# Mutating an antibody against a DksA/TraR zinc finger protein

The target was a zinc finger DksA/TraR C4-type domain-containing protein from Pseudomonadota.

Target sequence (residues cited without a prefix): MSSFTINRVPGGDYMNPAQKEFFEGVLRARLGEVADSARAAKEALAGLGIAADALDQGLIEEERNTLYRTLERLNAQSAEITRAIQAIKDDEYGWCEDTGEEIGLERLIAQPTAKLSAVAQARMESAAAHYNR

Starting antibody Fv (heavy chain H: and light chain L:, each numbered sequentially): VH: DVQLQESGPSLVKPSQTLSLTCSVTGDSISSDAWSWIRKFPGNRLEYMGYVDGRGSVDYNPSLKSRISITRDTSKNQYYLDLNSVTTEDTATYYCANYPLKYWGQGTLVTVSA VL: DIVLTQSPATLSVTPGNSVSLSCRASQSINNLLHWYQQKSHESPRLLIKFADERMSGIPSRFSGSGSGTDFTLSINSVETEDFGMYFCQQYDDEIYTFGGGTKLEIK

Predicted complex (target, then binder):
């Protein structure tokens, strides 16, 4: 597995061409992992259809539902990653959607699909917690 | 449209320092990272290293004791110095941007006694 | 160090036929592999990045595939301008390294 650490991000102006190429690599590697997991889940789901004659119907349906939930999660992850890659192409990647400030290189290494700065994210979560009291 | 062009001597004697300049036009070098690559006789390519937008460098370990990459943002140029050359350093030297999308035309440097 | 092994070293083909060029990595590099073309007396040209993303302006007869350790550059219906050297290059664990190249020549 490749190592995408803060020390390997080329320096310079925020989101310069070298940094954009670095984060596209991060995102594309993650997208490949999600695709592999989705393929495995689809194969497992097809295997249940083949093995259905040998297994109890209730257990098969529980496993089927678990695999569908897994595929839904993987599809959502794929969509998030694809959106982030498009944002790189649109020169929007790495900037907070709420404030326009930098999300920051360290935060993007930890969460490559982040759309908000840590401060903006914390404000949203604090506001949500207040209203849910 | 970024363009890169290498310049420097085509002949260097063994034990001397090979010094090359890359001139960049069409964009400022201060905001990006810039690479040196060489191709030996027999078509083997070797990535030599890069200098980034803050002036920090990362060098191929096989060259680390001999290589220096620097830049002058006021001239929009960056440089390669390779110390203590031998005939095995004979190669075509290329400059390029960090992701190796834009390349210079290359300059042949022969190291000969 | 990640070693990239390209095969074959030389590939002779009649224009109009299709070819596949192989690049194998000594350890998994996910999809972090680029393909370059270098024609005689020219600089290398980036064809494919991240294993399968064709660069703008590159003809659709070029395609890349693979992940992990085994990668392929395919050229459907080779044209006379396609002859030259082809290099793979990794962008994973260390400073960039290149494969030894495949020479594509007219049969």
């Amino acid at each position: 597995m490749s190592s995408f650490t803060i020390n390997r991000v080329p320096g310079g102006d925020y989101m310069n061409p070298a940094q954009k190429e670095f984060f596209e690599g991060v995102l594309r590697a993650r997208l490949g992992e999600v695709a592999d997991s989705a393929r495995a889940a689809k194969e497992a789901l097809a295997g249940l259809g083949i093995a259905a004659d040998a297994l109890d119907q209730g257990l098969i349906e529980e496993e089927r539902n678990t695999l569908y939930r897994t595929l839904e999660r993987l599809n959502a992850q794929s969509a998030e990653i694809t959106r982030a890659i498009q944002a790189i192409k649109d020169d929007e990647y790495g900037w907070c959607e709420d404030t326009g400030e930098e999300i920051g290189l360290e935060r993007l290494i930890a969460q490559p699909t982040a759309k908000l700065s840590a401060v903006a994210q914390a404000r949203m979560e604090s506001a949500a917690a207040h209203y849910n009291r | 449209d970024v363009q890169l062009q290498e310049s420097g001597p085509s002949l260097v004697k063994p034990s001397q320092t090979l010094s090359l300049t890359c001139s960049v036009t069409g964009d400022s070098i201060s905001s990006d990272a810039w690479s040196w690559i060489r191709k030996f006789p027999g078509n083997r390519l070797e990535y030599m290293g890069y200098v980034d937008g803050r002036g920090s460098v990362d060098y191929n370990p096989s060259l680390k004791s001999r290589i220096s990459i620097t830049r002058d943002t006021s001239k929009n140029q960056y440089y390669l110095d390779l110390n203590s050359v031998t005939t095995e350093d004979t190669a075509t030297y290329y400059c390029a941007n960090y992701p190796l999308k834009y390349w210079g035309q290359g300059t042949l440097v022969t190291v000969s006694a | 160090d990640i070693v990239l092994t390209q095969s074959p070293a030389t590939l002779s083909v009649t224009p109009g036929n299709s070819v596949s060029l192989s690049c194998r990595a000594s350890q998994s590099i996910n999809n972090l592999l680029h393909w370059y073309q270098q024609k005689s007396h020219e600089s290398p040209r980036l064809l494919i990045k991240f294993a399968d993303e064709r660069m703008s302006g590159i003809p659709s007869r070029f395609s890349g595939s693979g992940s992990g350790t085994d990668f392929t550059l395919s050229i459907n219906s080779v044209e006379t301008e396609d002859f030259g050297m082809y290099f793979c290059q990794q962008y994973d664990d260390e400073i960039y390294t290149f494969g030894g190249g495949t020479k594509l020549e007219i049969k």

The structures and binding effects described here, however plausible, were computed rather than measured.

## Design 1

H:A33T/H:Y50Q/L:F50I underperformed the starting sequence in silico and was dropped. In CDR-L2, L:Phe50 had lain across Glu21, Glu24, Gly25 and Arg28 on a target helix. Isoleucine kept only Glu24 and Arg28, suggesting that a flat ring covers this surface better. Both heavy-chain positions had only grazed the target.

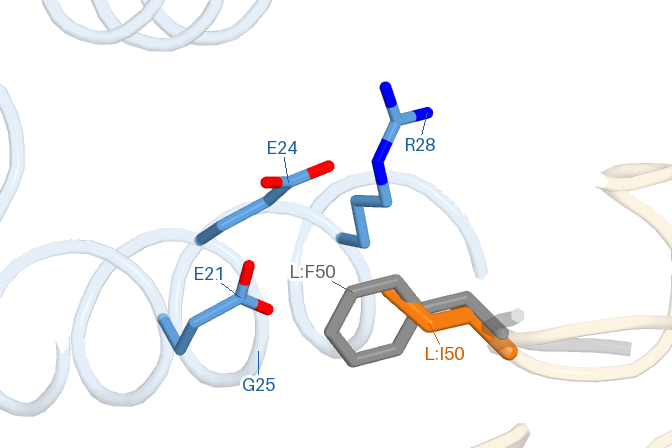
L:F50I beside Glu21, Glu24, Gly25 and Arg28, with the old side chain gray, the new one orange and target residues blue. Dashes in these pictures mark polar contacts in a single prediction; the text follows the consensus of the predictions, so the two can differ.

## Design 2

With H:D32L/H:A33G/L:K49Y, predicted affinity decreased sharply. No reliable pose emerged, leaving the cause uncertain. In the parent sequence, H:Asp32 hydrogen-bonded to the Ala18 backbone and framework residue L:Lys49 formed salt bridges with Glu21 and Glu24. Leucine's side chain cannot hydrogen-bond, and tyrosine lacks the charge.

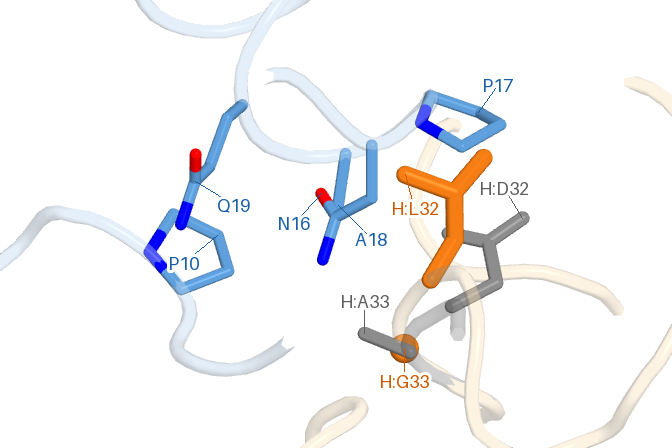
H:D32L/H:A33G overlaid on the earlier pose, near Pro17 and Ala18.

## Design 3

H:P99Q/L:N31L outperformed the parent sequence in silico and replaced it. In CDR-H3, proline had rested against Glu21; glutamine kept that contact, reached Pro17 and hydrogen-bonded to its backbone. In CDR-L1, leucine traded asparagine's bond to the Arg28 backbone for packing on Gly32, where the helix offers a bare surface. Either change could have helped.

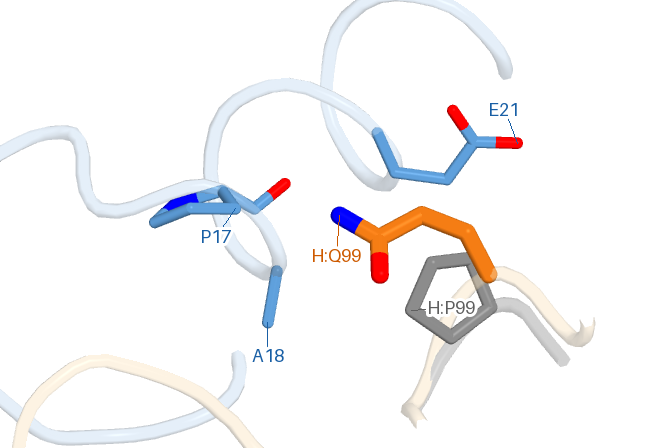
H:P99Q with Pro17, Ala18 and Glu21.

## Design 4

H:D32T/L:E94Q left predicted affinity about level, so the parent sequence stayed. Threonine preserved aspartate's packing on Pro17 and bond to Ala18, suggesting that charge was dispensable there. In CDR-L3, glutamine still lay against Arg8 and added Phe22, while the backbone hydrogen bond moved from Arg8 to Ser3.

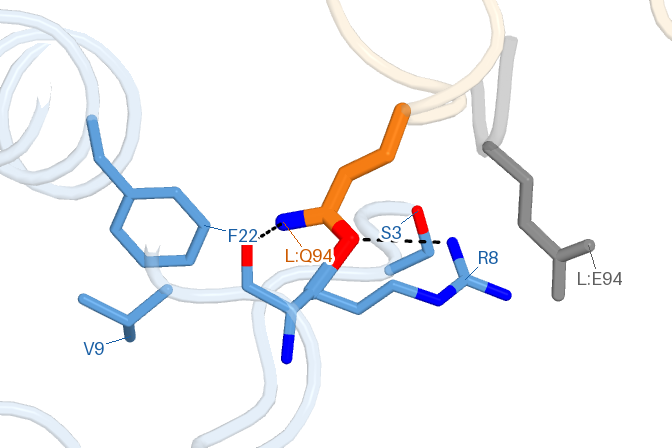
L:E94Q among Ser3, Arg8, Val9 and Phe22.

## Design 5

H:Y50I/H:Q99K/L:E94Y underperformed by a wide margin in silico. The pose shifted: H:Ile50 and L:Tyr94 met Ile6, whereas their predecessors had touched Pro10 and Arg8. H:Lys99 kept Glu21 but lost glutamine's hold on Pro17. L:Leu32 also left Phe4, Gly25 and Arg28, so the damage may have been spread across the interface.

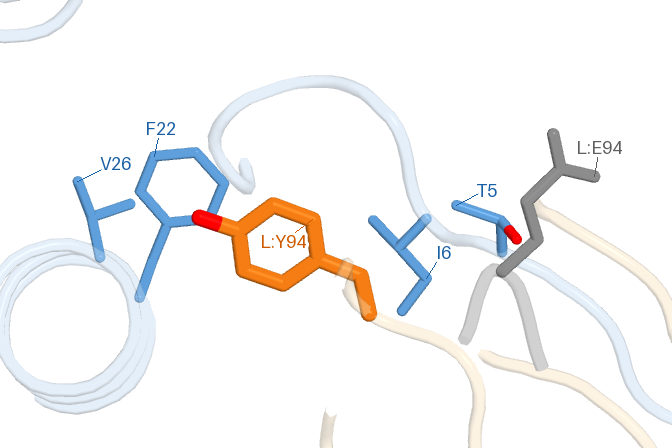
L:E94Y near Ile6 and Phe22, with the old binder overlaid on the new pose.

## Design 6

Predicted affinity increased with L:N30H/L:Y91S/L:D92V, which became the parent sequence. The larger histidine extended asparagine's contact with Ala29 to Glu33, and the backbone bond at L:92 switched from Ser3 to Arg8. Serine gave up tyrosine's contacts with Glu21 and Gly25. Wider coverage along the helix may have compensated, but no mutation was tested alone.

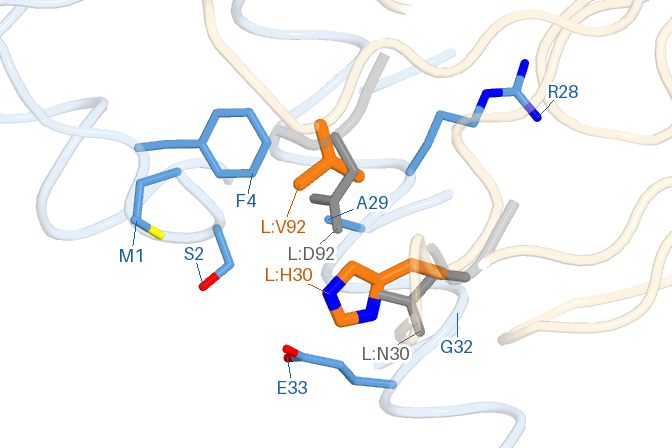
L:N30H/L:D92V with target residues including Phe4, Ala29 and Glu33.

## Design 7

H:D32T/H:A33Y/L:F50L brought a steep decrease in predicted affinity. The complex could not be modelled confidently. Since H:Thr32 had been tolerated in Design 4, likelier causes were tyrosine's bulk near Ala18 or removal of the ring covering Glu24, Gly25 and Arg28.

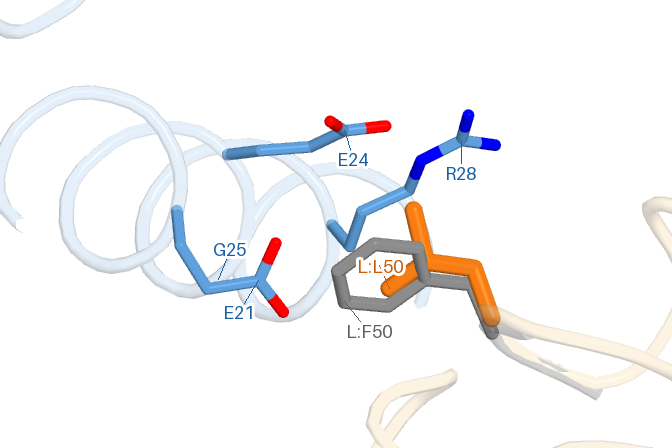
L:F50L superimposed on the earlier pose, beside Glu21, Glu24, Gly25 and Arg28.

## Design 8

H:D32N/H:R54N/L:F50L strongly underperformed the parent sequence in silico. H:Asn32 retained aspartate's contacts, while H:Asn54 stayed on Gly11 and hydrogen-bonded to the Gly12 backbone. L:Leu50, like isoleucine earlier, lost Gly25, and L:Leu31 slipped off the target's Leu31. This again hinted that a branched side chain was a poor substitute for the ring.

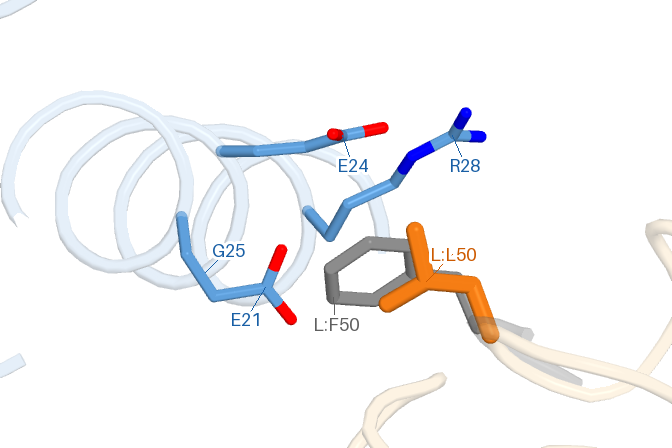
L:F50L facing Glu21, Glu24, Gly25 and Arg28.

## Design 9

L:M55L/L:V92A/L:E94V roughly matched the parent sequence in silico and was not kept. L:55 made no lasting target contact with either side chain. L:Ala92 lost the backbone bond to Arg8, but L:Val94 added Phe22, and H:Asp58 and L:Asp93 formed salt bridges with Arg8. That arginine apparently accepted alternative partners.

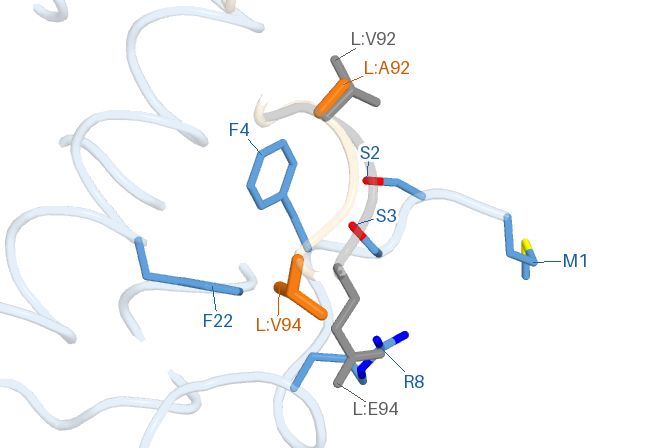
L:E94V/L:V92A around Ser3, Phe4, Arg8 and Phe22.

## Design 10

For H:Y98F/L:F50E, predicted affinity decreased greatly. No trustworthy pose was available to explain it. H:Tyr98, which had packed on Pro10, Ala18 and Glu21, lost only its hydroxyl. Replacing the L:Phe50 ring with an acid near Glu21 and Glu24 seemed more disruptive, as like charges repel.

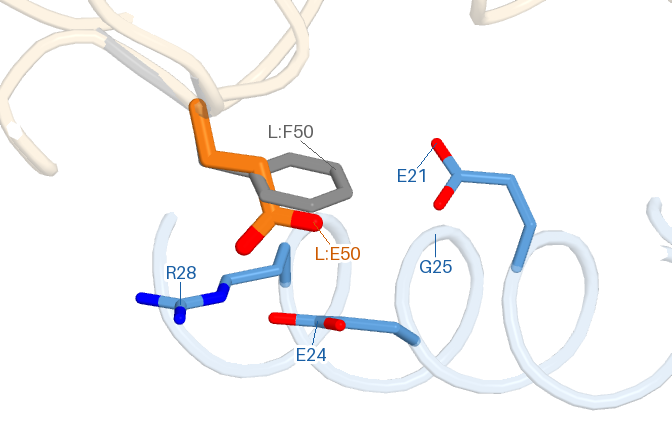
L:F50E placed on the earlier pose, next to Glu21, Glu24, Gly25 and Arg28.

## Design 11

H:S31K/L:L32N/L:I95P outperformed in silico and was carried forward. L:Leu32 had packed on Phe4, Gly25, Arg28 and Ala29. Asparagine covered less but hydrogen-bonded to the backbones of Gly25 and Ala29, whose small size leaves the helix accessible. This was the likeliest source of the gain, since H:31 remained peripheral and L:95 stayed off the target. Indirect effects were possible too: H:Tyr50 gained contact with Pro10, and L:Asp93 with Ser3.

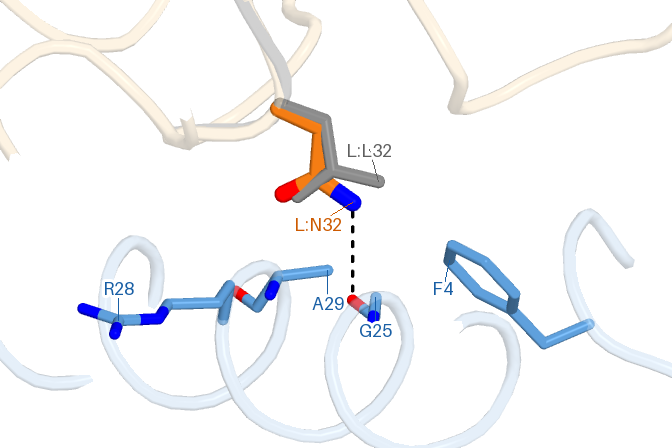
L:L32N alongside Phe4, Gly25, Arg28 and Ala29.

## Design 12

Predicted affinity decreased with H:R54S/L:N32D. Serine touched Gly11 as arginine had. Aspartate kept the bond to Ala29 but lost the one to Gly25, plausibly because it lacks asparagine's amide donor for a backbone carbonyl. CDR-L3 also moved from Arg8 toward Asn7.

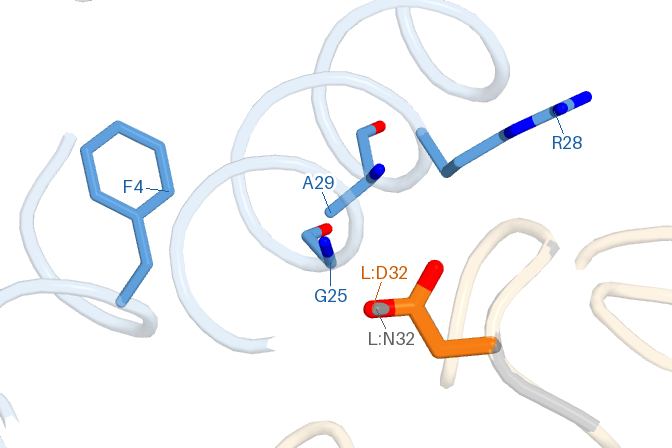
L:N32D with Phe4, Gly25, Arg28 and Ala29.

## Design 13

H:Y98R/L:F50Y/L:D93Q made little difference to predicted affinity and was set aside. L:Tyr50 preserved phenylalanine's coverage and added hydrogen bonds to Glu21 and the Gly25 backbone. H:Arg98 kept Pro10 but lost Ala18 and Glu21, while L:Gln93 exchanged Ser3 for Met1. Gains and losses may have cancelled.

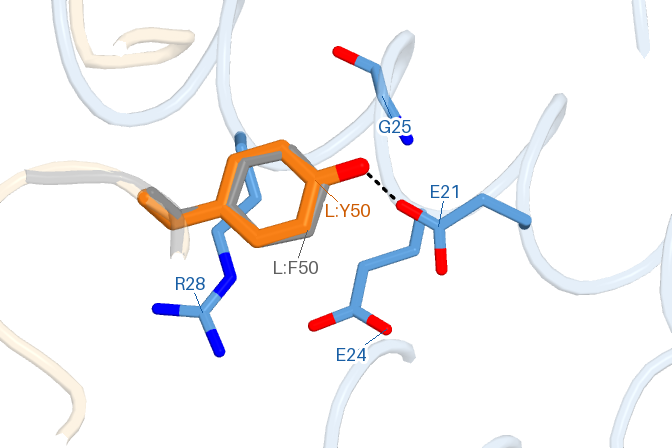
L:F50Y against Glu21, Glu24, Gly25 and Arg28.

## Design 14

H:D52E/L:L31A/L:S91G underperformed badly in silico. In CDR-H2, the longer glutamate left Pro10 and bonded to the backbone of Gly12 instead of Gly11; H:Gly53 lost its Gly11 bond too. L:Ala31 gave up leucine's packing on Arg28, Leu31 and Gly32, while L:91 had scarcely touched the target. Both the loop and the helix therefore seemed sensitive to side-chain length.

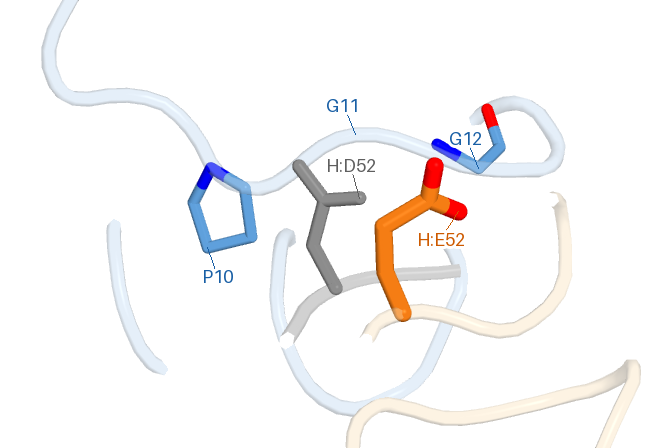
H:D52E at the loop formed by Pro10, Gly11 and Gly12.

## Design 15

Predicted affinity held about steady with H:K31S/L:E53D/L:V92L, leaving the parent sequence in place. L:Asp53 reproduced glutamate's salt bridges to Arg28 and Lys89, and likewise sat near the acidic Glu24. L:Leu92 kept its backbone bond to Arg8 and added Phe4. Restoring H:Ser31 suggested that lysine had contributed little in Design 11.

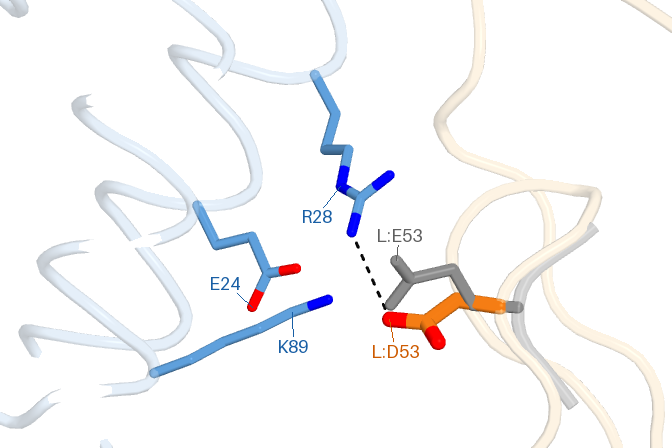
L:E53D near Glu24, Arg28 and Lys89.

## Design 16

H:G53Y/L:F50L/L:E94H caused a large decrease in predicted affinity. Without a dependable pose, the reasons remained speculative. Tyrosine could have crowded the backbone pairing between H:Gly53 and Gly11, histidine removed the acid that bridged to Arg8, and leucine again replaced the ring over Gly25.

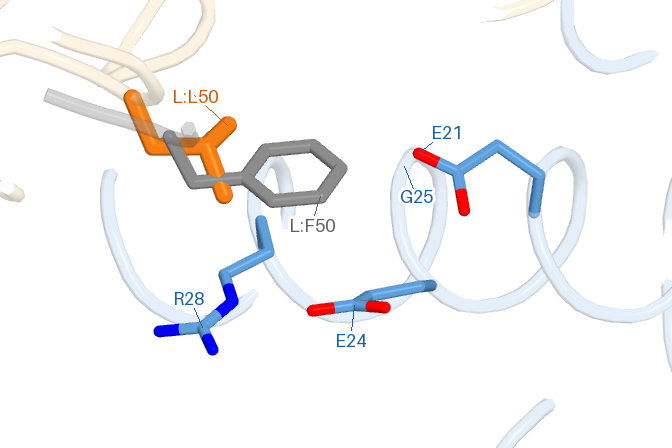
L:F50L with Glu21, Glu24, Gly25 and Arg28.

## What the predictions favored

Design 11 was best overall and far outperformed the starting antibody in silico, with a confidently modelled interface. It carried H:S31K/H:P99Q/L:N30H/L:N31L/L:L32N/L:Y91S/L:D92V/L:I95P.

Final sequence: VH: DVQLQESGPSLVKPSQTLSLTCSVTGDSISKDAWSWIRKFPGNRLEYMGYVDGRGSVDYNPSLKSRISITRDTSKNQYYLDLNSVTTEDTATYYCANYQLKYWGQGTLVTVSA VL: DIVLTQSPATLSVTPGNSVSLSCRASQSIHLNLHWYQQKSHESPRLLIKFADERMSGIPSRFSGSGSGTDFTLSINSVETEDFGMYFCQQSVDEPYTFGGGTKLEIK

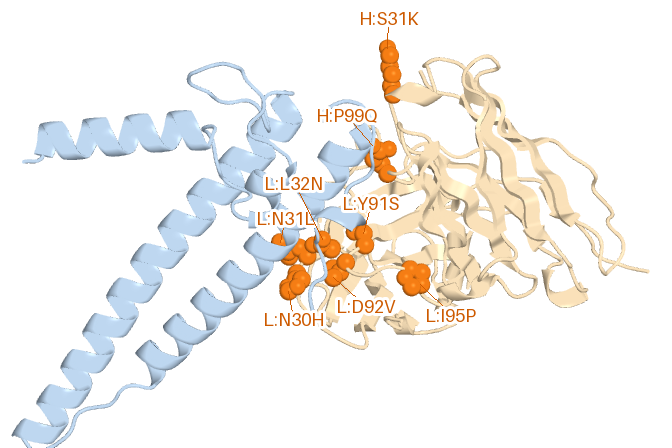
The final complex, with the target pale blue, the binder pale orange and side chains that differ from the start as orange spheres.

Because mutations came in groups, individual preferences remain inferences. Along the helix from Glu21 to Glu33, the predictions favored an aromatic ring at L:50, an amide at L:32 for the exposed backbone, leucine's bulk at L:31 and histidine's reach at L:30. The best design also paired L:Lys49 with Glu21, and an acid at L:53 with Arg28 and Lys89.

Around Pro17 and Ala18, they favored glutamine at H:99 and a small hydrogen-bonding residue at H:32, with H:Tyr98 bridging toward Pro10. The Pro10–Gly11 loop appeared to suit the short H:Asp52 and H:Gly53, with H:Tyr50 packed alongside. CDR-L3 was more permissive, provided that Arg8 kept a partner.

The changes to avoid, judging by the designs that underperformed in silico, were aliphatic or acidic residues at L:50, aspartate at L:32, a truncated L:31, and larger side chains at H:52 or H:53.